Designing a small binder for a cyanobacterial acetyltransferase

A proline sits among arginines in one loop of our target, an acetyltransferase from Cyanophyceae. The binder is an 88-residue helical miniprotein. Every structure and binding outcome here is a computer prediction, with nothing measured in the laboratory.

Target sequence: MAYRQASTHQFDGDSYHNGGIDSGGSPQCLPGEAFAGRWKGFFRWVPVMLRVGLVDYYAFKAIIHQIRTEVFVYEQRVPPELEIDAFDPLATHALAWWHEHPVGTGRLLPTGYIGRVAVSRPLRRRGIGKAIMETLMMAAATDNHRQIIVSAQCHAIAFYRKLGFQEEGPIYQEAGIPHIKMVKHLI

Starting binder: MSEQDLKDVLILEAIVYLLVSFQNSKKKEYLDKIQEILEKEAEEDPPVYKKLRKLVKEMKKNIGTEKGYDLLFEFEEIVLDALVELEQ

The predicted pose of the binder on its target:
Amino acid sequence: MAYRQASTHQFDGDSYHNGGIDSGGSPQCLPGEAFAGRWKGFFRWVPVMLRVGLVDYYAFKAIIHQIRTEVFVYEQRVPPELEIDAFDPLATHALAWWHEHPVGTGRLLPTGYIGRVAVSRPLRRRGIGKAIMETLMMAAATDNHRQIIVSAQCHAIAFYRKLGFQEEGPIYQEAGIPHIKMVKHLI
Amino acid sequence: MSEQDLKDVLILEAIVYLLVSFQNSKKKEYLDKIQEILEKEAEEDPPVYKKLRKLVKEMKKNIGTEKGYDLLFEFEEIVLDALVELEQ
């Protein structure tokens, strides 16, 4: 089989990519109990502890690949030789931190493709993947990209639609999983 | 949300913090702490805590192995699903 580029299908591997972050995991004050100190303090604490930013690939290479290996190689069973490619040094990389822990990453290629989006499993459904996507989308807009592209697993289409992406082209198989190209026009 | 639901959310969130610490370090001591929490704070508990207690014991025996990663992912899925249910 021809070489598969793992970057184009890794955002779509599990419940995190299916919008689970937005459907039940959002931190917020509880209705009617908003002033109970434990609950209010708890939700305020969780959002404050999340930070996402752009990072230098070579400075953060080990951390980026640790997160991607755990998600794509161990959890999704992507062959390790396909996880690493020549595009990483050319890409804009985002890293997400929860407290002192790096817990998520993603990359934007010069072509406008966003991929390799991964979040540590115990922190999914908390908006971290959306924050990574928004950080990379802002970087793309700042760099005057006309459009950005994802190769979405078909079960993740709703998540990308909420971010303003639209399906383009046919469904295709990648690593035995149905995918579709989705595009968001920035200009 | 009941007072027991609030307690369960706090317990499960502490476990999430320790799970992330374990994943980043692979130090057994974080699994020891998770086990301690599950044995102390979750007595007379919903079936989820009983299942989590069994899993953490097996995880400690299998750190760094393929089986250990499978157990870790099962543990994490249960914790995440429980948190989602409690927040509804």

That proline is the target's Pro122, and the binder's first and fourth helices both meet it. Swaps are always in the binder, and each mutant is compared with the working design, the best so far.

1. Q: Is swapping Ser21 to Thr and Gln23 to Arg expected to keep, gain or lose binding? A: A large gain is predicted, and this becomes the working design. Thr21 keeps the hydrogen bond to target His101 and adds packing, plausibly through its extra methyl. Arg23 turns a hydrogen bond with target Glu70 into a salt bridge. The pose also shifts, so credit is hard to assign.

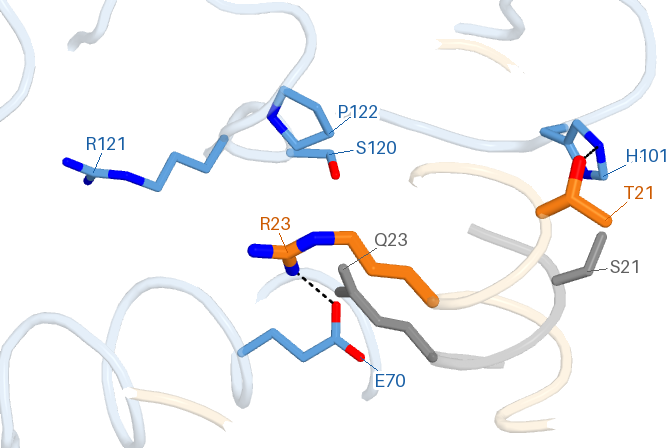
Gln23 to Arg and Ser21 to Thr near target Glu70, His101 and Pro122, with old side chains gray, new ones orange and target residues blue. Each close-up shows one of several predicted models, with close polar atoms joined by dashes; some don't hold up in repeat predictions, and the text doesn't count them.

2. Q: Could Asn24 to Gln, Tyr69 to Arg and Phe73 to Tyr tighten the hold? A: Yes, the modelled hold is tighter, and all three carry forward. The longer Gln24 lies against target His101 and hydrogen-bonds to the backbone of Pro102. Arg69 still meets target Tyr74, while Tyr73 leaves that ring but retains Glu75 and Arg121. Binder Glu76 gains a salt bridge to Arg121.

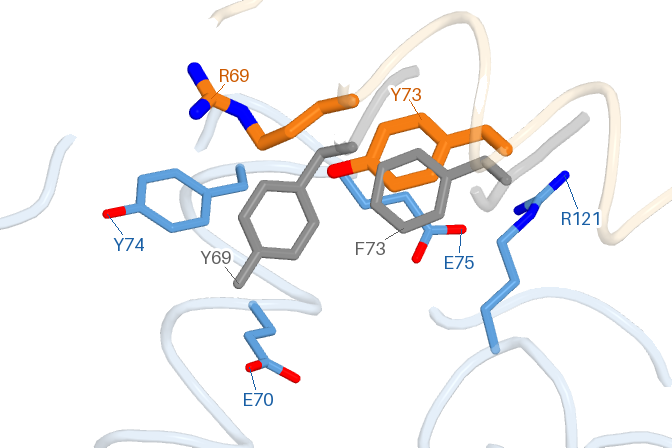
Phe73 to Tyr and Tyr69 to Arg near target Tyr74, Glu75 and Arg121.

3. Q: Consider Leu6 to Glu, Leu10 to Met and Glu76 to Ala. Do they raise, lower or preserve binding? A: They lower predicted binding sharply, leaving no reliable placement. Neither leucine had a steady target contact, whereas Glu76 touched target Arg121 and Pro122. Alanine cannot keep the salt bridge, though the leucines may matter to the binder's own fold.

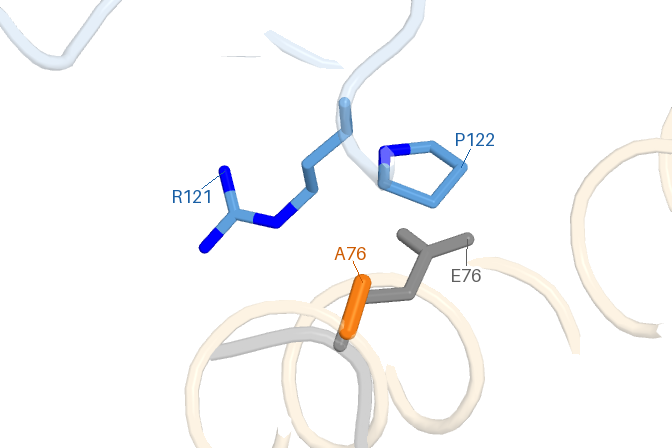
Glu76 to Ala, overlaid on the earlier pose, beside target Arg121 and Pro122.

4. Q: What do Leu10 to Met and Glu76 to Ser do to binding? A: They greatly impair it in the prediction, and the pose is again uncertain. Both this mutant and the previous one carry Met10 and remove the charge facing target Arg121, so we cannot separate those explanations.

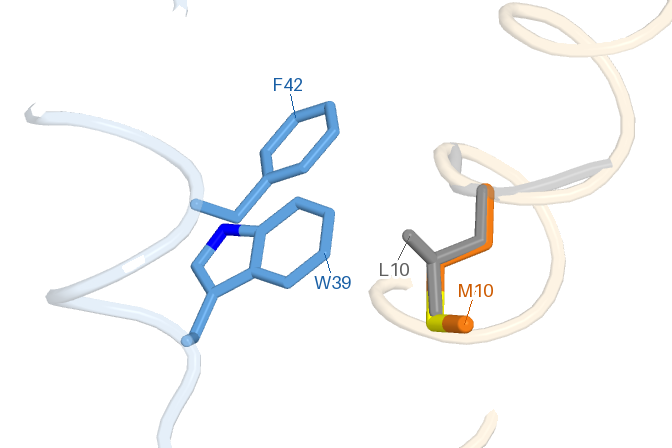
Leu10 to Met, overlaid on the earlier pose, with target Trp39 and Phe42.

5. Q: Were the binder to carry Arg23 to Gln, Glu66 to Pro and Tyr73 to Ile, how would it fare? A: Likely far worse than the working design. Salt bridges to target Glu70 and Arg77 disappear, and Ile73 keeps only its packing against Arg121. Proline may also disturb the fourth helix.

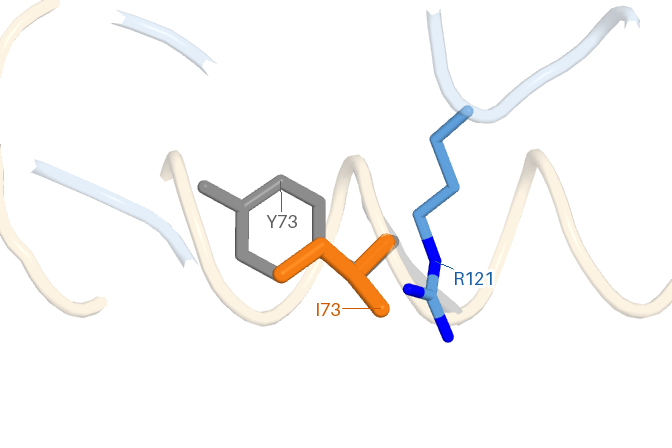
Tyr73 to Ile beside target Arg121, with the old binder overlaid on the new pose.

6. Q: If we swap Glu66 to Ser, Glu76 to Ser and Val84 to Ile, does binding suffer? A: Yes, predicted binding suffers badly, with no trustworthy pose. Val84 only grazed target Arg125, but the glutamates paired with Arg77 and Arg121. Losing both charges together may be too costly.

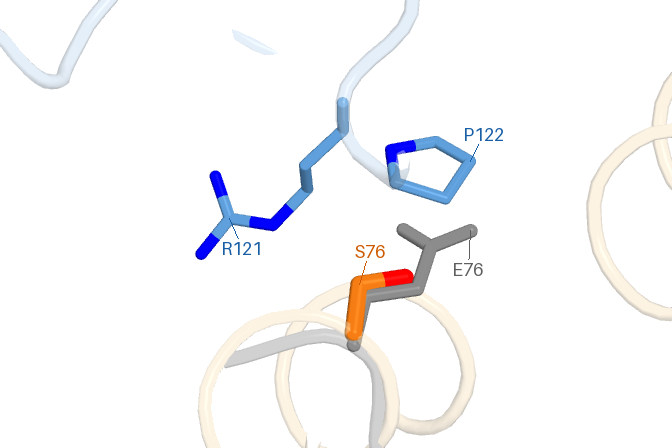
Glu76 to Ser, overlaid on the earlier pose, beside target Arg121 and Pro122.

7. Q: Should we expect Leu10 to Glu, Arg23 to Tyr and Tyr73 to Trp to keep, gain or lose binding? A: A large loss is likely. Tyr23 touches target Glu70 but cannot form a salt bridge, and Glu10 finds no steady partner. The bulkier Trp73 reaches target Tyr74, yet the pose shifts and binder Glu77 loses its salt bridge to Arg121.

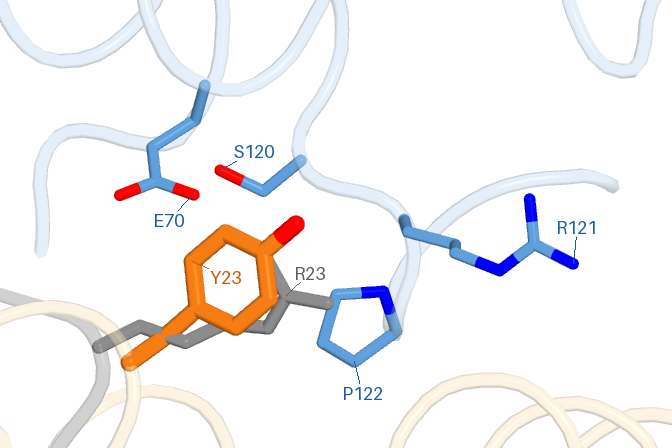
Arg23 to Tyr near target Glu70, Arg121 and Pro122.

8. Q: Could Thr21 to Leu, Tyr73 to Met and Leu80 to Tyr give a tighter hold? A: No, the computed hold is looser. Leu21 has no hydroxyl to bond with target His101, Met73 loses a backbone hydrogen bond to Arg121, and Tyr80 trades Pro122 for Arg125. In the shifted pose, binder Asp81 no longer pairs with Arg125.

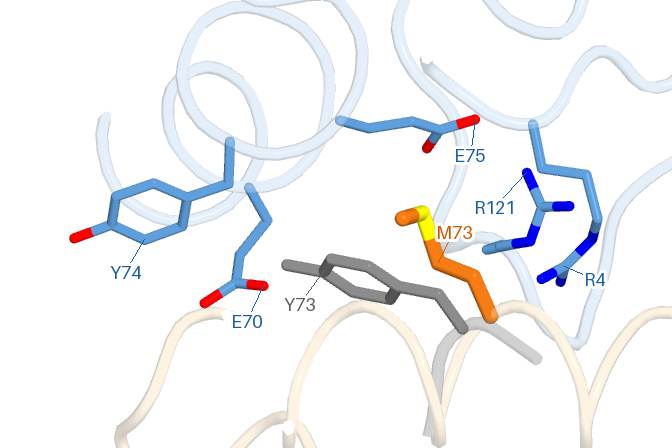
Tyr73 to Met near target Tyr74, Glu75 and Arg121.

9. Q: Take Tyr17 to Ala, Glu77 to Tyr and Gln88 to Lys. Does binding rise, fall or stay level? A: Predicted binding falls steeply, and the binder cannot be placed with confidence. Tyr17 lay against target Trp98 and His99 and hydrogen-bonded to Glu100, a reach that alanine lacks. Tyr77 removes a charge that paired with target Arg121, so either loss could matter. Gln88 had no steady contact.

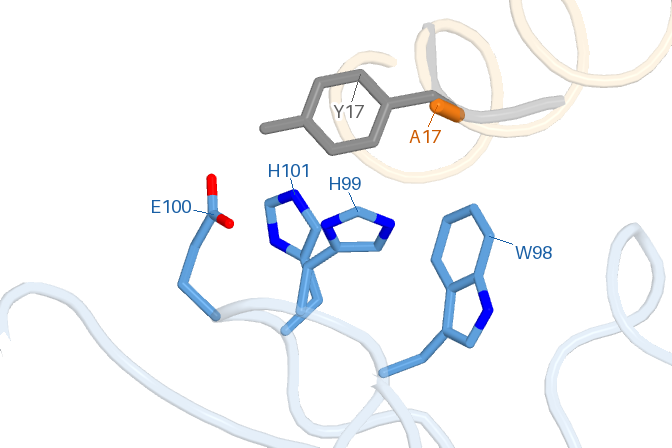
Tyr17 to Ala, overlaid on the earlier pose, near target Trp98, His99 and Glu100.

10. Q: How do Leu10 to Ile, Glu66 to Ala and Glu76 to Asp affect binding? A: They are predicted to impair it. Ile10 finds target Phe35 and Asp76 retains the Arg121 salt bridge, but Ala66 gives up Arg77. Binder Val20 and Leu80 also leave Pro122, which may add to the cost.

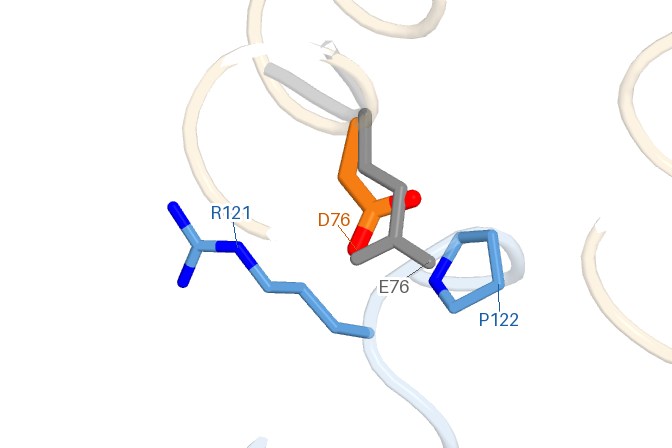
Glu76 to Asp beside target Arg121 and Pro122, with the old binder overlaid on the new pose.

11. Q: How would a binder with Arg23 to Met, Lys26 to Glu and Glu66 to Asn fare? A: Likely far worse than the working design. Both positive partners of target Glu70 vanish, as does the salt bridge to Arg77. Met23 still touches Glu70, but its nonpolar chain is presumably a poor companion for a carboxylate.

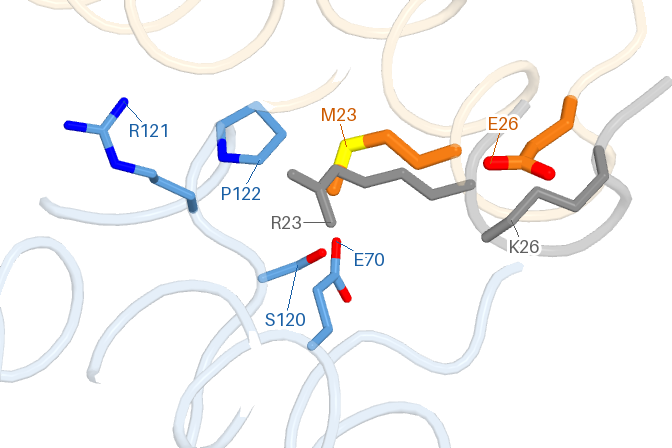
Arg23 to Met and Lys26 to Glu near target Glu70 and Pro122.

12. Q: If we swap Thr21 to Ser, Arg23 to Glu and Tyr73 to Phe, does binding suffer? A: Yes, severely, in the prediction. Glu23 only brushes target Glu70, where like charges probably repel. Ser21 keeps its hydrogen bond to target His101 without the packing, and Phe73 loses the backbone bond to Arg121.

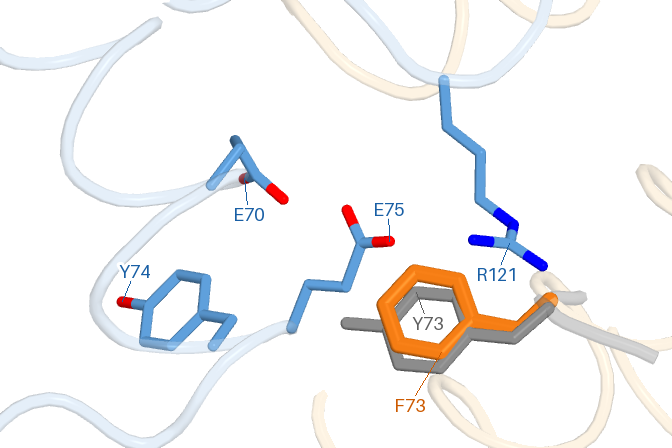
Tyr73 to Phe near target Glu70, Glu75 and Arg121.

13. Q: Are Arg23 to Gln, Glu76 to Ser and Leu80 to Asn expected to keep, gain or lose binding? A: A gain is predicted, and this becomes the working design. Asn80 replaces nonpolar packing with a hydrogen bond to the backbone of target Pro122. Ser76 still fits against Arg121 and Pro122, while Gln23 and binder Tyr73 both hydrogen-bond to target Glu70. Gln23 and Ser76 each appeared in losing mutants, so their company evidently matters, and neither former salt bridge is indispensable. Asn80 may be the difference, but it is never tested alone.

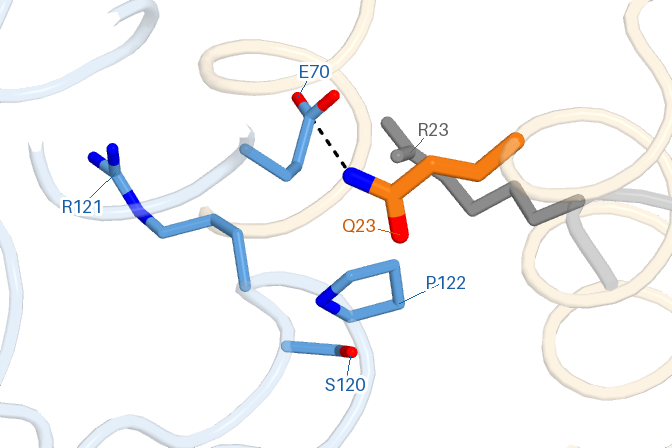
Arg23 to Gln near target Glu70, Arg121 and Pro122.

14. Q: Could Val16 to Ile, Gln23 to Leu and Glu87 to Leu tighten the hold? A: No, the modelled hold loosens. Ile16 and Leu23 both reach target Pro122, but Leu87 leaves Phe42 and the pose shifts. Target Glu70 loses its hydrogen bonds from positions 23 and 73, and His101 its bond from Gln24. The added nonpolar contact apparently does not compensate.

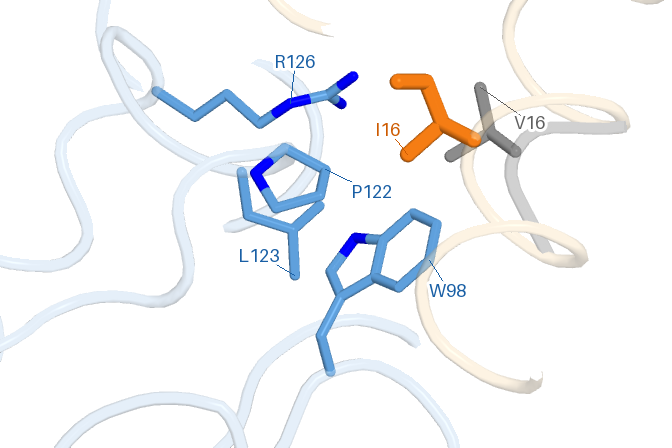
Val16 to Ile near target Trp98, Pro122 and Leu123.

15. Q: Consider Thr21 to Ser, Glu29 to Lys and Asn80 to Ile. Is binding raised, lowered or preserved? A: Predicted binding is lowered. Ile80 rests against target Pro122 and Arg125, but its side chain cannot hydrogen-bond to the backbone. Ser21 again gives up packing against target His101, and position 29 has no steady contact either way.

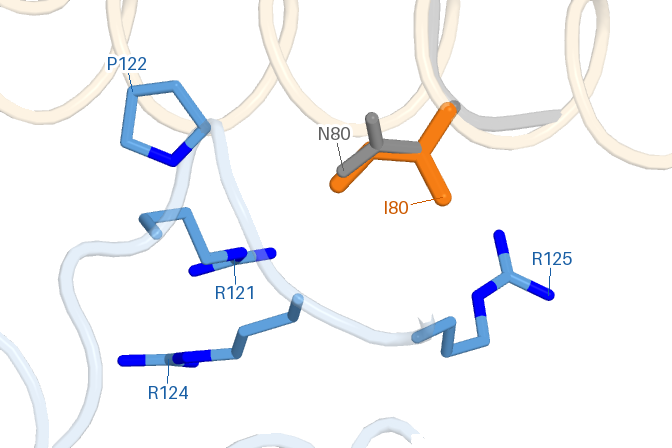
Asn80 to Ile near target Pro122 and Arg125, with the old binder overlaid on the new pose.

16. Q: What do Val9 to Leu, Glu66 to Trp and Leu72 to Met do to binding? A: They impair it in the prediction, and the pose shifts. Trp66 leans on target Tyr74 and Arg77, seemingly a poor exchange for salt bridges to Arg4 and Arg77. Met72 only skims target Pro122, where leucine packed, and position 9 remains without a steady partner.

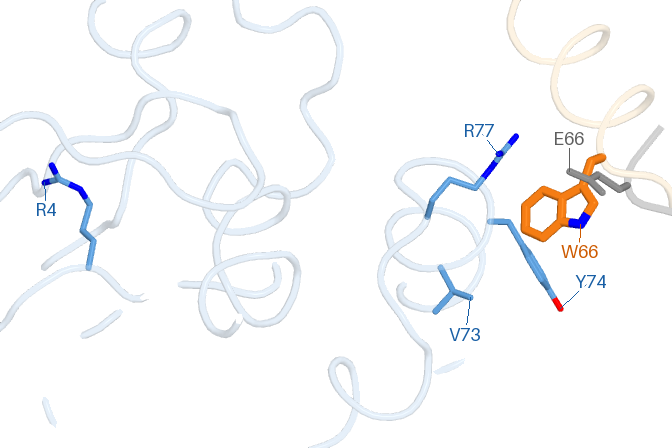
Glu66 to Trp near target Arg4, Tyr74 and Arg77.

17. Q: Were the binder to carry Glu13 to Asn, Leu19 to Lys and Val84 to Ile, how would it fare? A: Likely far worse than the working design, with no dependable pose. Neutral Asn13 cannot keep the salt bridges to target Arg44 and Arg126, and Lys19 puts a charge where leucine covered Pro122. Either could contribute, while Val84 had no steady contact to lose.

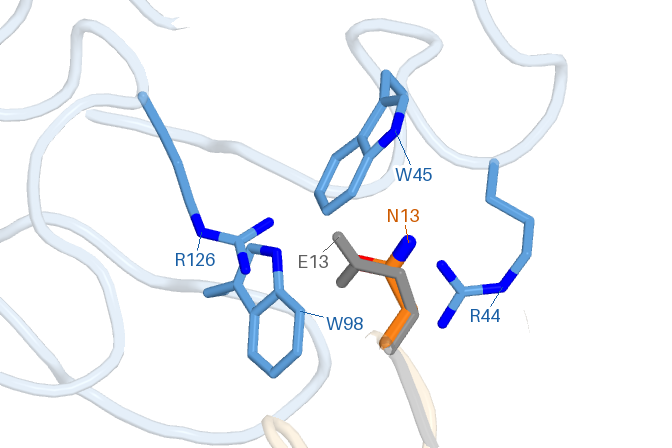
Glu13 to Asn, overlaid on the earlier pose, near target Arg44, Trp45 and Arg126.

The best design is mutant 13, with a confidently modelled interface and predicted binding far better than at the start. It carries Thr21, Gln24, Arg69, Tyr73, Ser76 and Asn80, with position 23 back at its original glutamine.

Final binder: MSEQDLKDVLILEAIVYLLVTFQQSKKKEYLDKIQEILEKEAEEDPPVYKKLRKLVKEMKKNIGTEKGRDLLYEFSEIVNDALVELEQ

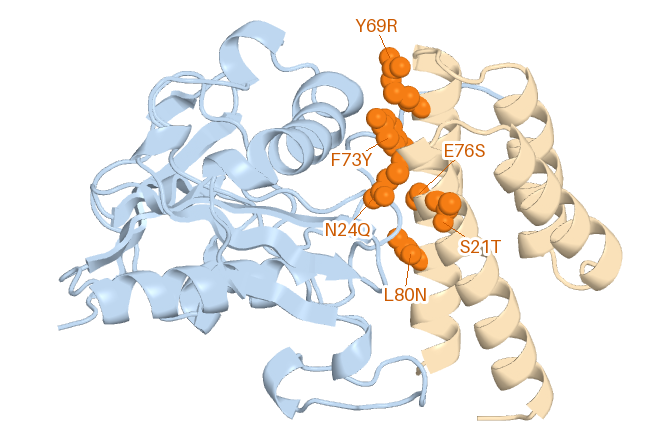
The final complex, with the target pale blue, the binder pale orange and side chains that differ from the start as orange spheres.

So what does this target want? Swaps always come in groups, so these preferences are inferences. The predictions favor nonpolar cover for target Pro122 from binder Leu19, Val20 and Leu72, with a small Ser76 alongside and Asn80 bonding to the proline's backbone. Along the target's stretch from Trp98 to Pro102, they favor binder Tyr17, Thr21 and Gln24, which combine packing with hydrogen bonds. Target Glu70 suits hydrogen-bond donors, glutamine or arginine at binder position 23 and tyrosine at 73. The target's arginines suit acids at binder positions 13, 66, 70, 77 and 81.

The predictions discourage removing the acids at 13, 66 or 77, putting an acid or a nonpolar chain at 23, shrinking Tyr17, and trading hydrogen bonds for bulk.